The binder covers a patch of loops, strands and short helical stretches where acidic side chains lie among aromatic and aliphatic ones. This surface belongs to a nitroreductase family deazaflavin-dependent oxidoreductase from Chloroflexota, and the binder is a helical minibinder of 67 residues. All structures and binding outcomes here are predicted, not measured.

Target sequence: MRPMSASDELFLYLTTTGRKSGAPHQIEIWFVQHGACYYVVAERREQADWVKNILHTPRVRFSVGIRADQTSALPLTEAQARPLPADDPLAVTICALMDAKYDWSDGLIVELRPLEG

Starting binder: QAPLTEDERRIRALALAALRLARTSVAGARREFSAIYRYYQHRASPGAMRIFFRLLREFHREFIGPQ

Here is the predicted structure of the unmutated complex.
């Protein structure tokens, strides 16, 4: 199997830190890549548990295309998550990219900025 | 509504099969949807891909939940 680029992948797997439990919480979510960052969209906006988790603990981990699990040596990417402000022009760009890929973009846009090593 | 093209019918059939698989294997359905996307994203018409994403959204809504 030849290596796949992020543009060939349908899903991103995001791990947040549970704000009450401290335990890892993983979701499968749609994404686009833009510049150095990855962008995901919370359909339930601030009511999504994973959004509440990132507002409490913005440091997250993710993988593209392959679920992280306990039996895998899959390297996770450490990242800083931040919701985009409502008036950020970047949000328009990301919505256009999401619409182009998934024909959907209705939610709160969250930026995942990979951390330097 | 115009009848589906052959391209659209083929994609719909594959995506529906993946959606049916989800009732016994959500992980299997993920792999099938991903495989369809990887192969067809640059080969299928825009209309066929819209059908694919509609069925993918249905898969997520029914088996994954809103994120």
């Amino acid at each position: 199997m030849r290596p796949m680029s992020a543009s060939d992948e349908l899903f991103l797997y995001l791990t947040t830190t549970g704000r009450k439990s401290g335990a890892p919480h993983q979701i499968e979510i749609w994404f686009v890549q833009h510049g150095a960052c990855y962008y995901v969209v919370a359909e339930r906006r601030e009511q999504a548990d994973w959004v509440k988790n990132i507002l409490h603990t913005p440091r997250v981990r993710f993988s593209v295309g392959i679920r992280a699990d306990q039996t895998s040596a899959l390297p996770l990417t450490e990242a800083q998550a931040r919701p985009l402000p409502a008036d950020d022009p970047l949000a328009v760009t990301i919505c256009a990219l999401m619409d182009a890929k998934y024909d959907w973009s209705d939610g709160l846009i969250v930026e995942l900025r990979p951390l330097e090593g | 509504q115009a009848p589906l093209t052959e391209d659209e019918r083929r994609i719909r059939a594959l995506a529906l099969a993946a959606l049916r698989l989800a009732r016994t294997s959500v992980a299997g359905a993920r792999r099938e949807f991903s495989a369809i996307y990887r192969y067809y994203q640059h080969r299928a018409s825009p209309g066929a891909m819209r059908i694919f994403f509609r069925l993918l959204r249905e898969f997520h809504r029914e088996f994954i939940g809103p994120q």

The binder meets the target with helix 2, helix 3 and its C-terminal tail. Each mutant carries substitutions in the reference, meaning the best binder so far, initially the starting one.

P66W replaces a tail proline that rests against target E43 and R44. The mutant's predicted grip on the target is tighter than before, and it becomes the reference. The tryptophan lies against target W30, E43 and W104 and hydrogen bonds to E43, while binder R61 gains a salt bridge to E43. The added aromatic and polar contacts may explain the gain.

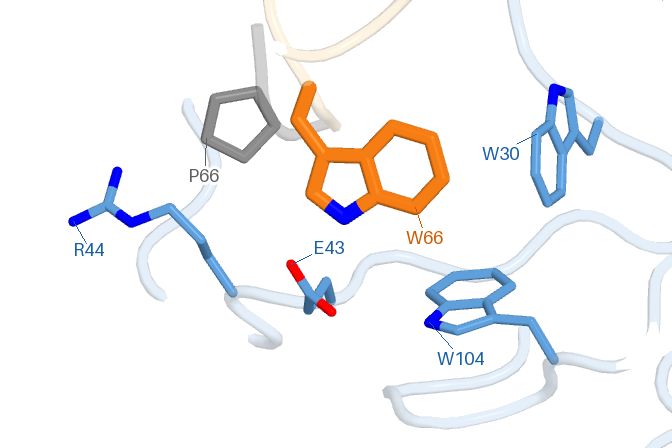
P66W beside target W30, E43, R44 and W104, with the old side chain gray, the new one orange and target residues blue. Each close-up shows one of several predicted models, with close polar atoms joined by dashes; some don't hold up in repeat predictions, and the text doesn't count them.

Q41R changes a helix 2 glutamine that hydrogen bonds to target D8. On a quick computational pass, it seems to hurt binding. The arginine forms a salt bridge with target D8 and reaches the S7 backbone, but binder R50 leaves target D103 and binder R61 loses its salt bridge. Those distant losses may outweigh the local gain.

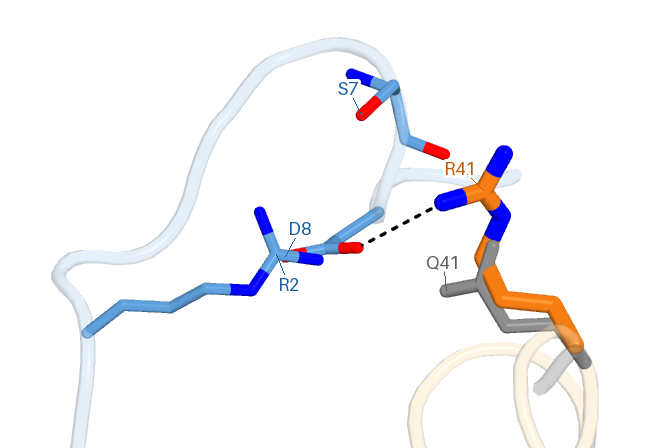
Q41R with target R2, S7 and D8.

Y37A/Q67R alters two sites. Binder Y37 covers target D8, E9 and L10 and hydrogen bonds to the S7 backbone; binder Q67 touches target I27 and I29 and pairs backbones with E43. This mutant falls far short of the reference in predicted binding. It cannot be placed reliably on the target. Losing the broad tyrosine ring is a plausible cause, but the two effects cannot be separated.

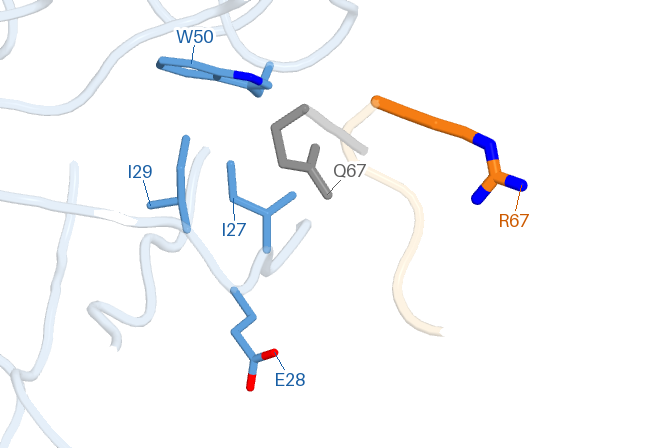
Q67R, laid onto the earlier design's pose, with target I27, E28, I29 and W50.

R30Q removes a helix 2 arginine that lies against target F11, E28 and I66 and forms a salt bridge with E28. Engineered into the reference, it loosens modelled binding. No dependable arrangement of the complex emerges, but a shorter, neutral side chain would presumably forfeit the charge pairing.

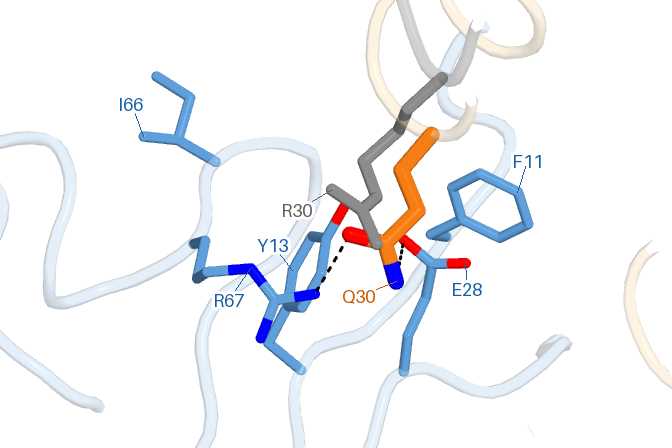
R30Q with target F11, Y13, E28, I66 and R67.

F33R replaces a helix 2 phenylalanine that only grazes target L10. Our model suggests that it hinders recognition of the target. The binder's position becomes uncertain, so contacts offer no explanation, though a charge may be unwelcome beside that leucine.

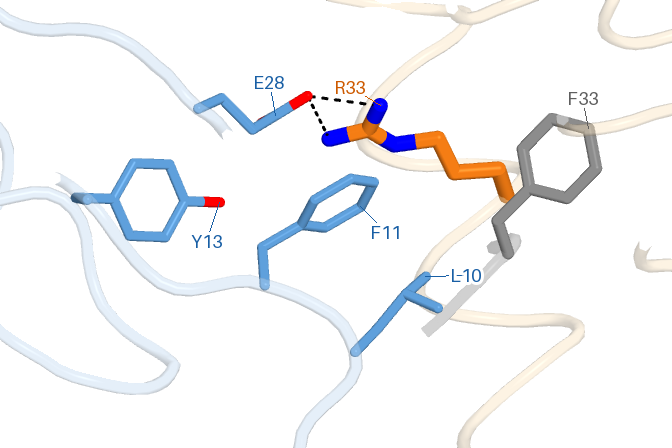
F33R with target L10, F11, Y13 and E28.

R38K/F53V changes R38 in helix 2, which touches target M4 and pairs with E9, and F53 in helix 3, which sits against target L10, K101 and Y102. If the binder acquires both, the complex is expected to be about as stable as before, and the reference stays. The lysine keeps the salt bridge to target E9, and the valine touches only target Y102. The phenylalanine's wider contact therefore looks dispensable.

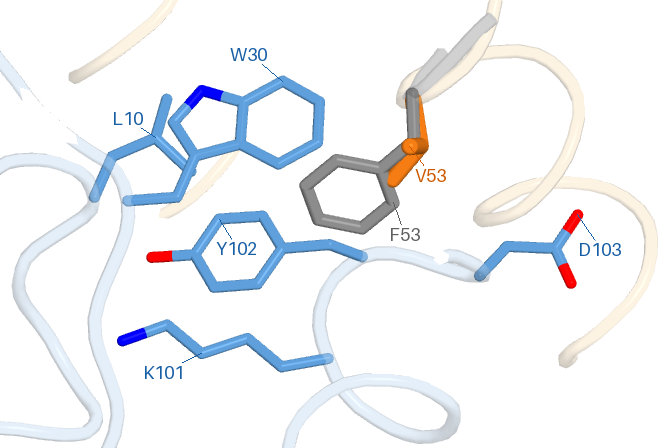
F53V with target L10, W30, K101, Y102 and D103.

F53Y/I64N adds a hydroxyl to the same ring beside target L10, K101 and Y102, and replaces a helix 3 isoleucine that just brushes target E28. The computed grip is far looser than before, with no trustworthy binding geometry. The hydroxyl might fit poorly, or asparagine might weaken the helix; neither substitution is tested alone.

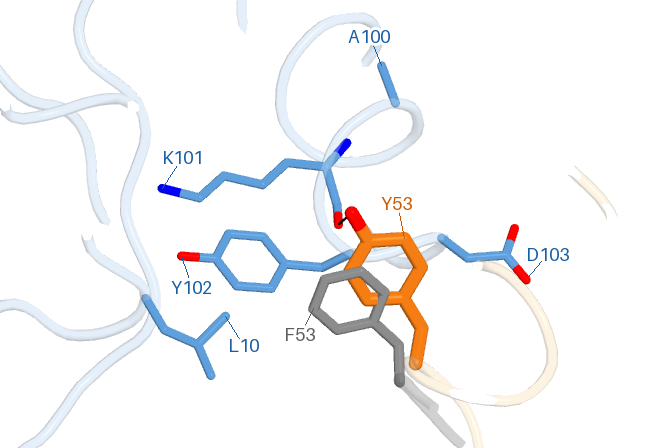
F53Y with target L10, A100, K101, Y102 and D103.

R38L puts leucine in place of the arginine that contacts target M4 and E9. At first pass, the prediction is that it hurts binding. The leucine finds no lasting contact, binder Y37 slips off target D8 and E9, and binder Q41 loses its hydrogen bond to target D8. The salt bridge may help hold this stretch of helix 2 in place.

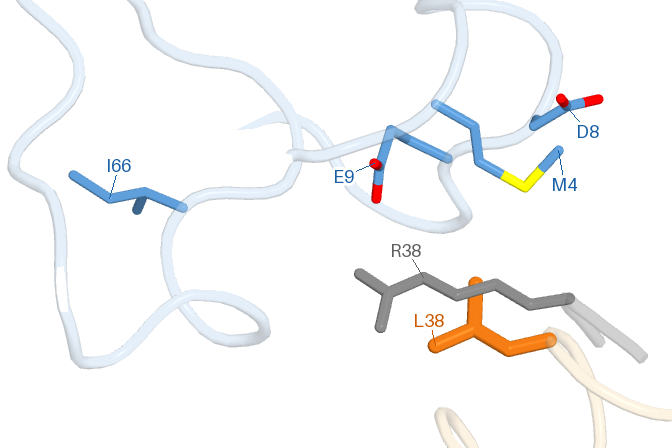
R38L with target M4, D8, E9 and I66.

R38F gives the same position, next to target M4 and E9, an aromatic ring. The binder carrying it underperforms the reference in modelled binding. The ring keeps contact with target M4, and binder H42 reaches target R2 and D8, but the E9 salt bridge is gone. Nonpolar contact apparently cannot stand in for the charge.

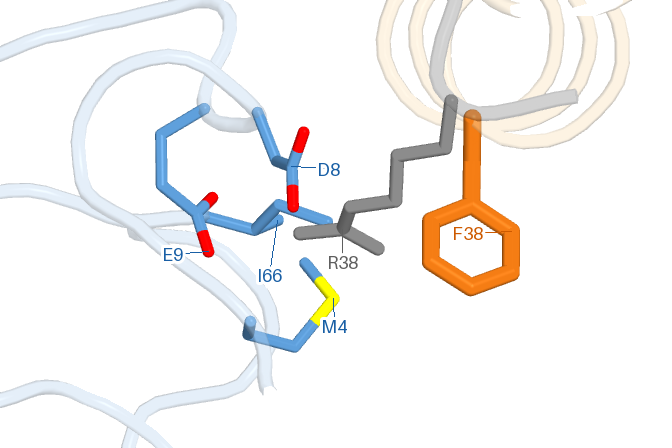
R38F with target M4, D8, E9 and I66.

R38E reverses the charge that faces target E9. Introduced into the reference, it is predicted to loosen binding. The glutamate merely skims target R67, and binder Y37 and Q41 lose the same contacts as with leucine. Repulsion may contribute, but the common thread at this position seems to be loss of the positive charge, which lysine preserves.

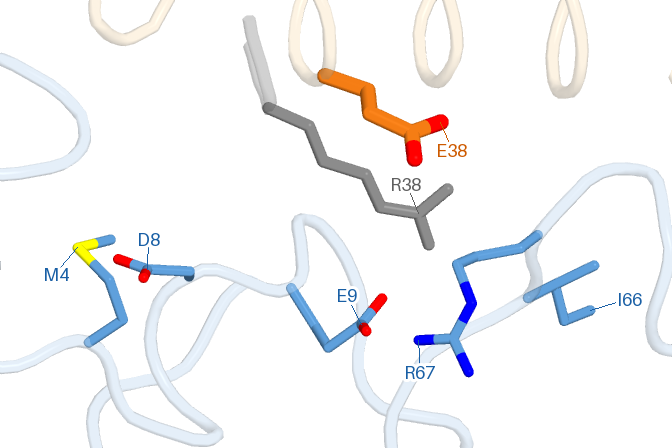
R38E with target M4, D8, E9, I66 and R67.

H60I replaces a helix 3 histidine that nestles against target F11 and W30 and hydrogen bonds to E28. The model suggests that it greatly hinders recognition, and it leaves the binding mode unresolved. A branched aliphatic side chain probably suits this spot less well than a flat, polar ring.

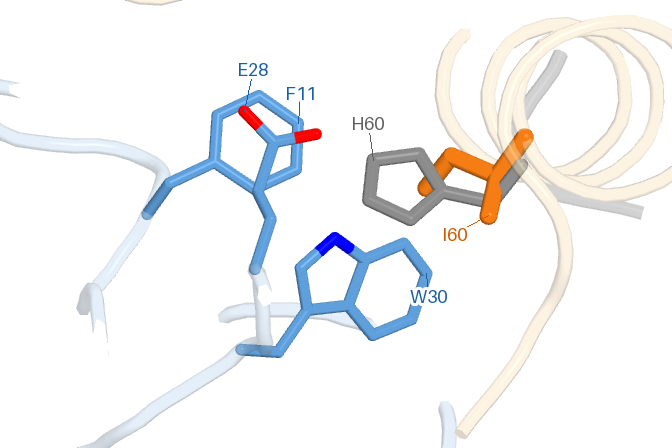
H60I with target F11, E28 and W30.

F53A strips away the ring that touches target L10, K101 and Y102. With this substitution, the complex is predicted to be more stable, and the mutant becomes the reference, now carrying F53A/P66W. The alanine still touches target Y102, binder L56 joins it there, and binder R38 gains contact with target D8. A small side chain may let helix 3 settle better, a reading compatible with the valine and tyrosine double mutants.

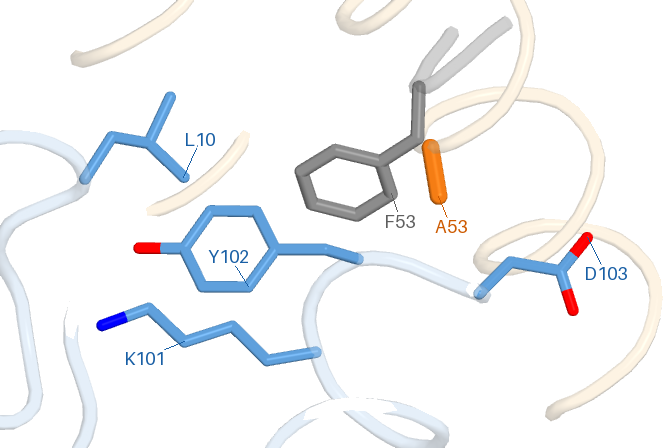
F53A with target L10, K101, Y102 and D103.

Q41R/W66P replaces the glutamine bonded to target D8 and the S7 backbone, and restores proline where tryptophan touches target W30 and E43. The predicted grip is about as tight as before, so the reference stays. The arginine forms a salt bridge with target D8, the proline touches target E43, and binder Q67 moves onto target W30. That rearranged tail may compensate for the missing tryptophan.

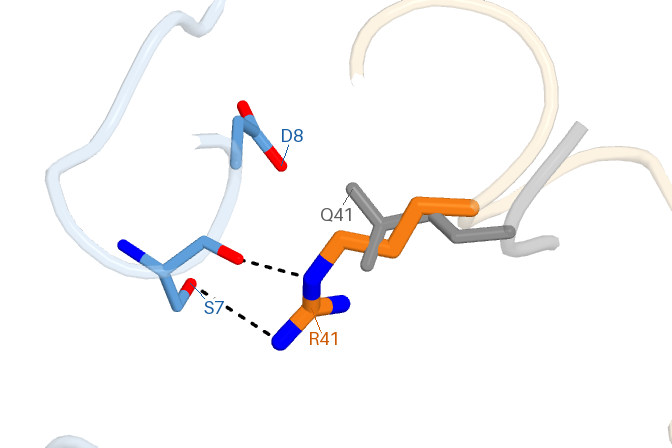
Q41R with target S7 and D8.

R30K/W66P combines the same reversion, beside target W30 and E43, with a change to the arginine that touches target F11 and pairs with E28. On a quick computational pass, it seems to help binding greatly, and this mutant becomes the reference. The lysine keeps both contacts, including the salt bridge, the proline touches target E43, and binder H42 gains hydrogen bonds to target R2 and D8. Binder H60, however, loses its contacts with target F11 and E28. These shifts do not readily explain so large a gain, and neither substitution can take sole credit.

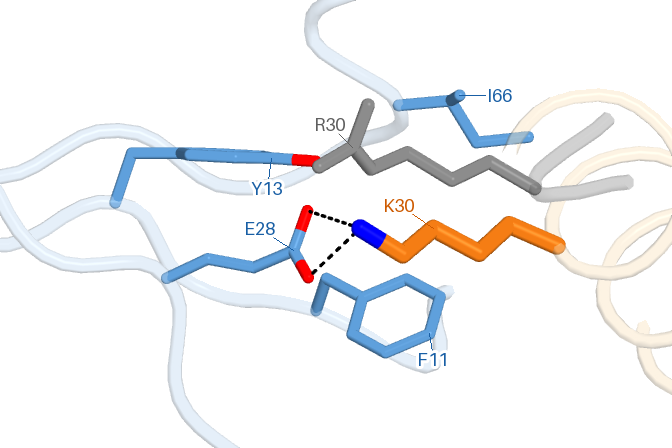
R30K with target F11, Y13, E28 and I66.

Y37D/Q41Y changes the tyrosine lying across target D8, E9, L10 and K101, and the glutamine bonded to target S7 and D8. This mutant underperforms the reference by a wide margin in predicted binding, and its placement is unreliable. Aspartate probably sacrifices packing while bringing negative charge to an acidic patch, though the bulky new tyrosine could also be responsible.

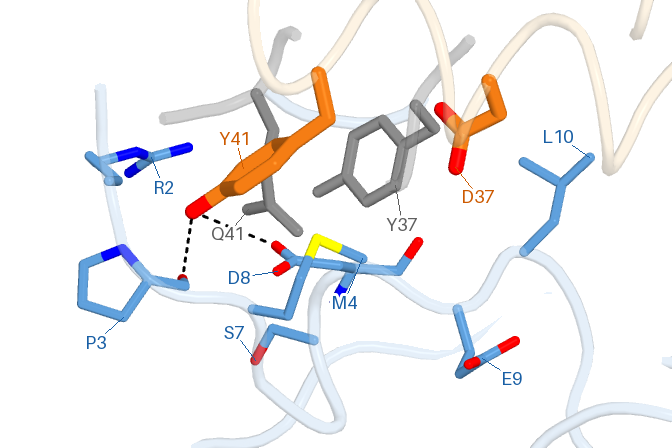
Y37D/Q41Y with target R2, P3, M4, S7, D8, E9 and L10.

K30M/Q41R replaces the lysine at target F11 and E28, along with the glutamine at target S7 and D8. Built into the reference, the pair sharply loosens computed binding. No credible docking results. Methionine, like glutamine earlier, cannot form the salt bridge to target E28, but Q41R is unfavorable alone in an earlier background and may share the blame.

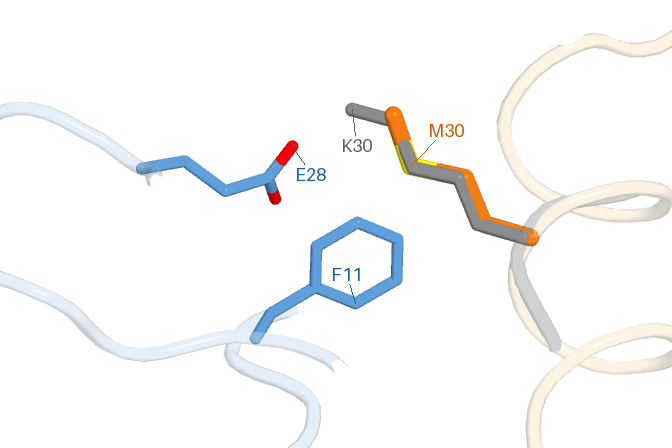
K30M, laid onto the earlier design's pose, with target F11 and E28.

R10E reverses the charge of a helix 1 residue that has no persistent contact with the target. Our model suggests that it leaves recognition about the same, and it is not kept. The glutamate likewise stays clear of the target, which probably explains the indifference.

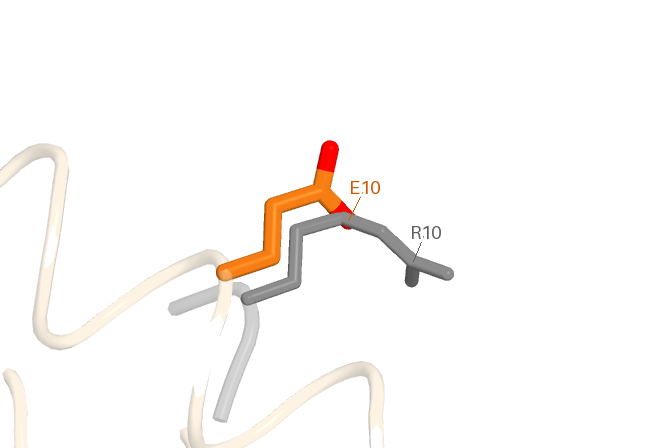
R10E, with no target residue close enough to be drawn.

The best design overall is the reference obtained with R30K/W66P. Since position 66 is proline again, it differs from the start only by R30K/F53A. It is predicted to bind far better than the start, with a confidently modelled interface.

Final binder: QAPLTEDERRIRALALAALRLARTSVAGAKREFSAIYRYYQHRASPGAMRIFARLLREFHREFIGPQ

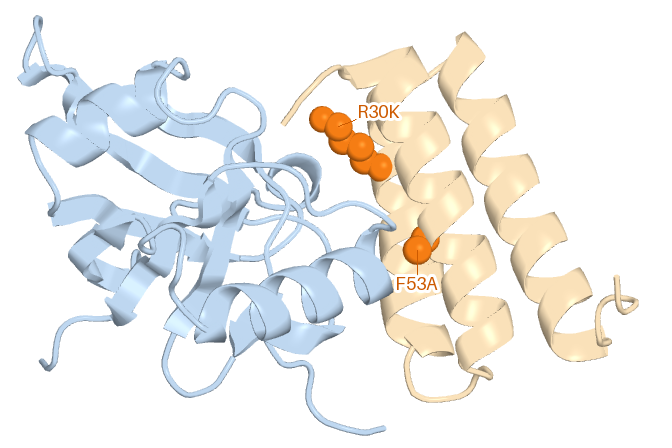
The whole final complex, with the target pale blue, the binder pale orange and the side chains changed by R30K/F53A as orange spheres.

Against this target, the predictions favor a helix 2 that offers positive charge at two particular places: binder position 30 facing target E28, with lysine in the best design, and position 38 facing target E9, where arginine or apparently lysine serves. They also favor keeping binder F33, tyrosine at 37 over target D8, E9 and L10, and glutamine at 41 for hydrogen bonding, although the evidence for Y37 comes only from double mutants.

On helix 3, they favor a small residue at 53 beside target Y102 and histidine at 60 against target W30. Binder F52 and L56 cover target L10, and binder R57 pairs with target D103, but none of these is varied. The tail accommodates proline or tryptophan at 66, depending on the rest of the design. The changes to avoid, by these predictions, are removing the positive charge at 30 or 38, trading the rings at 37 or 60 for small or aliphatic side chains, and adding arginine at 33 or 41 merely because the surface is acidic.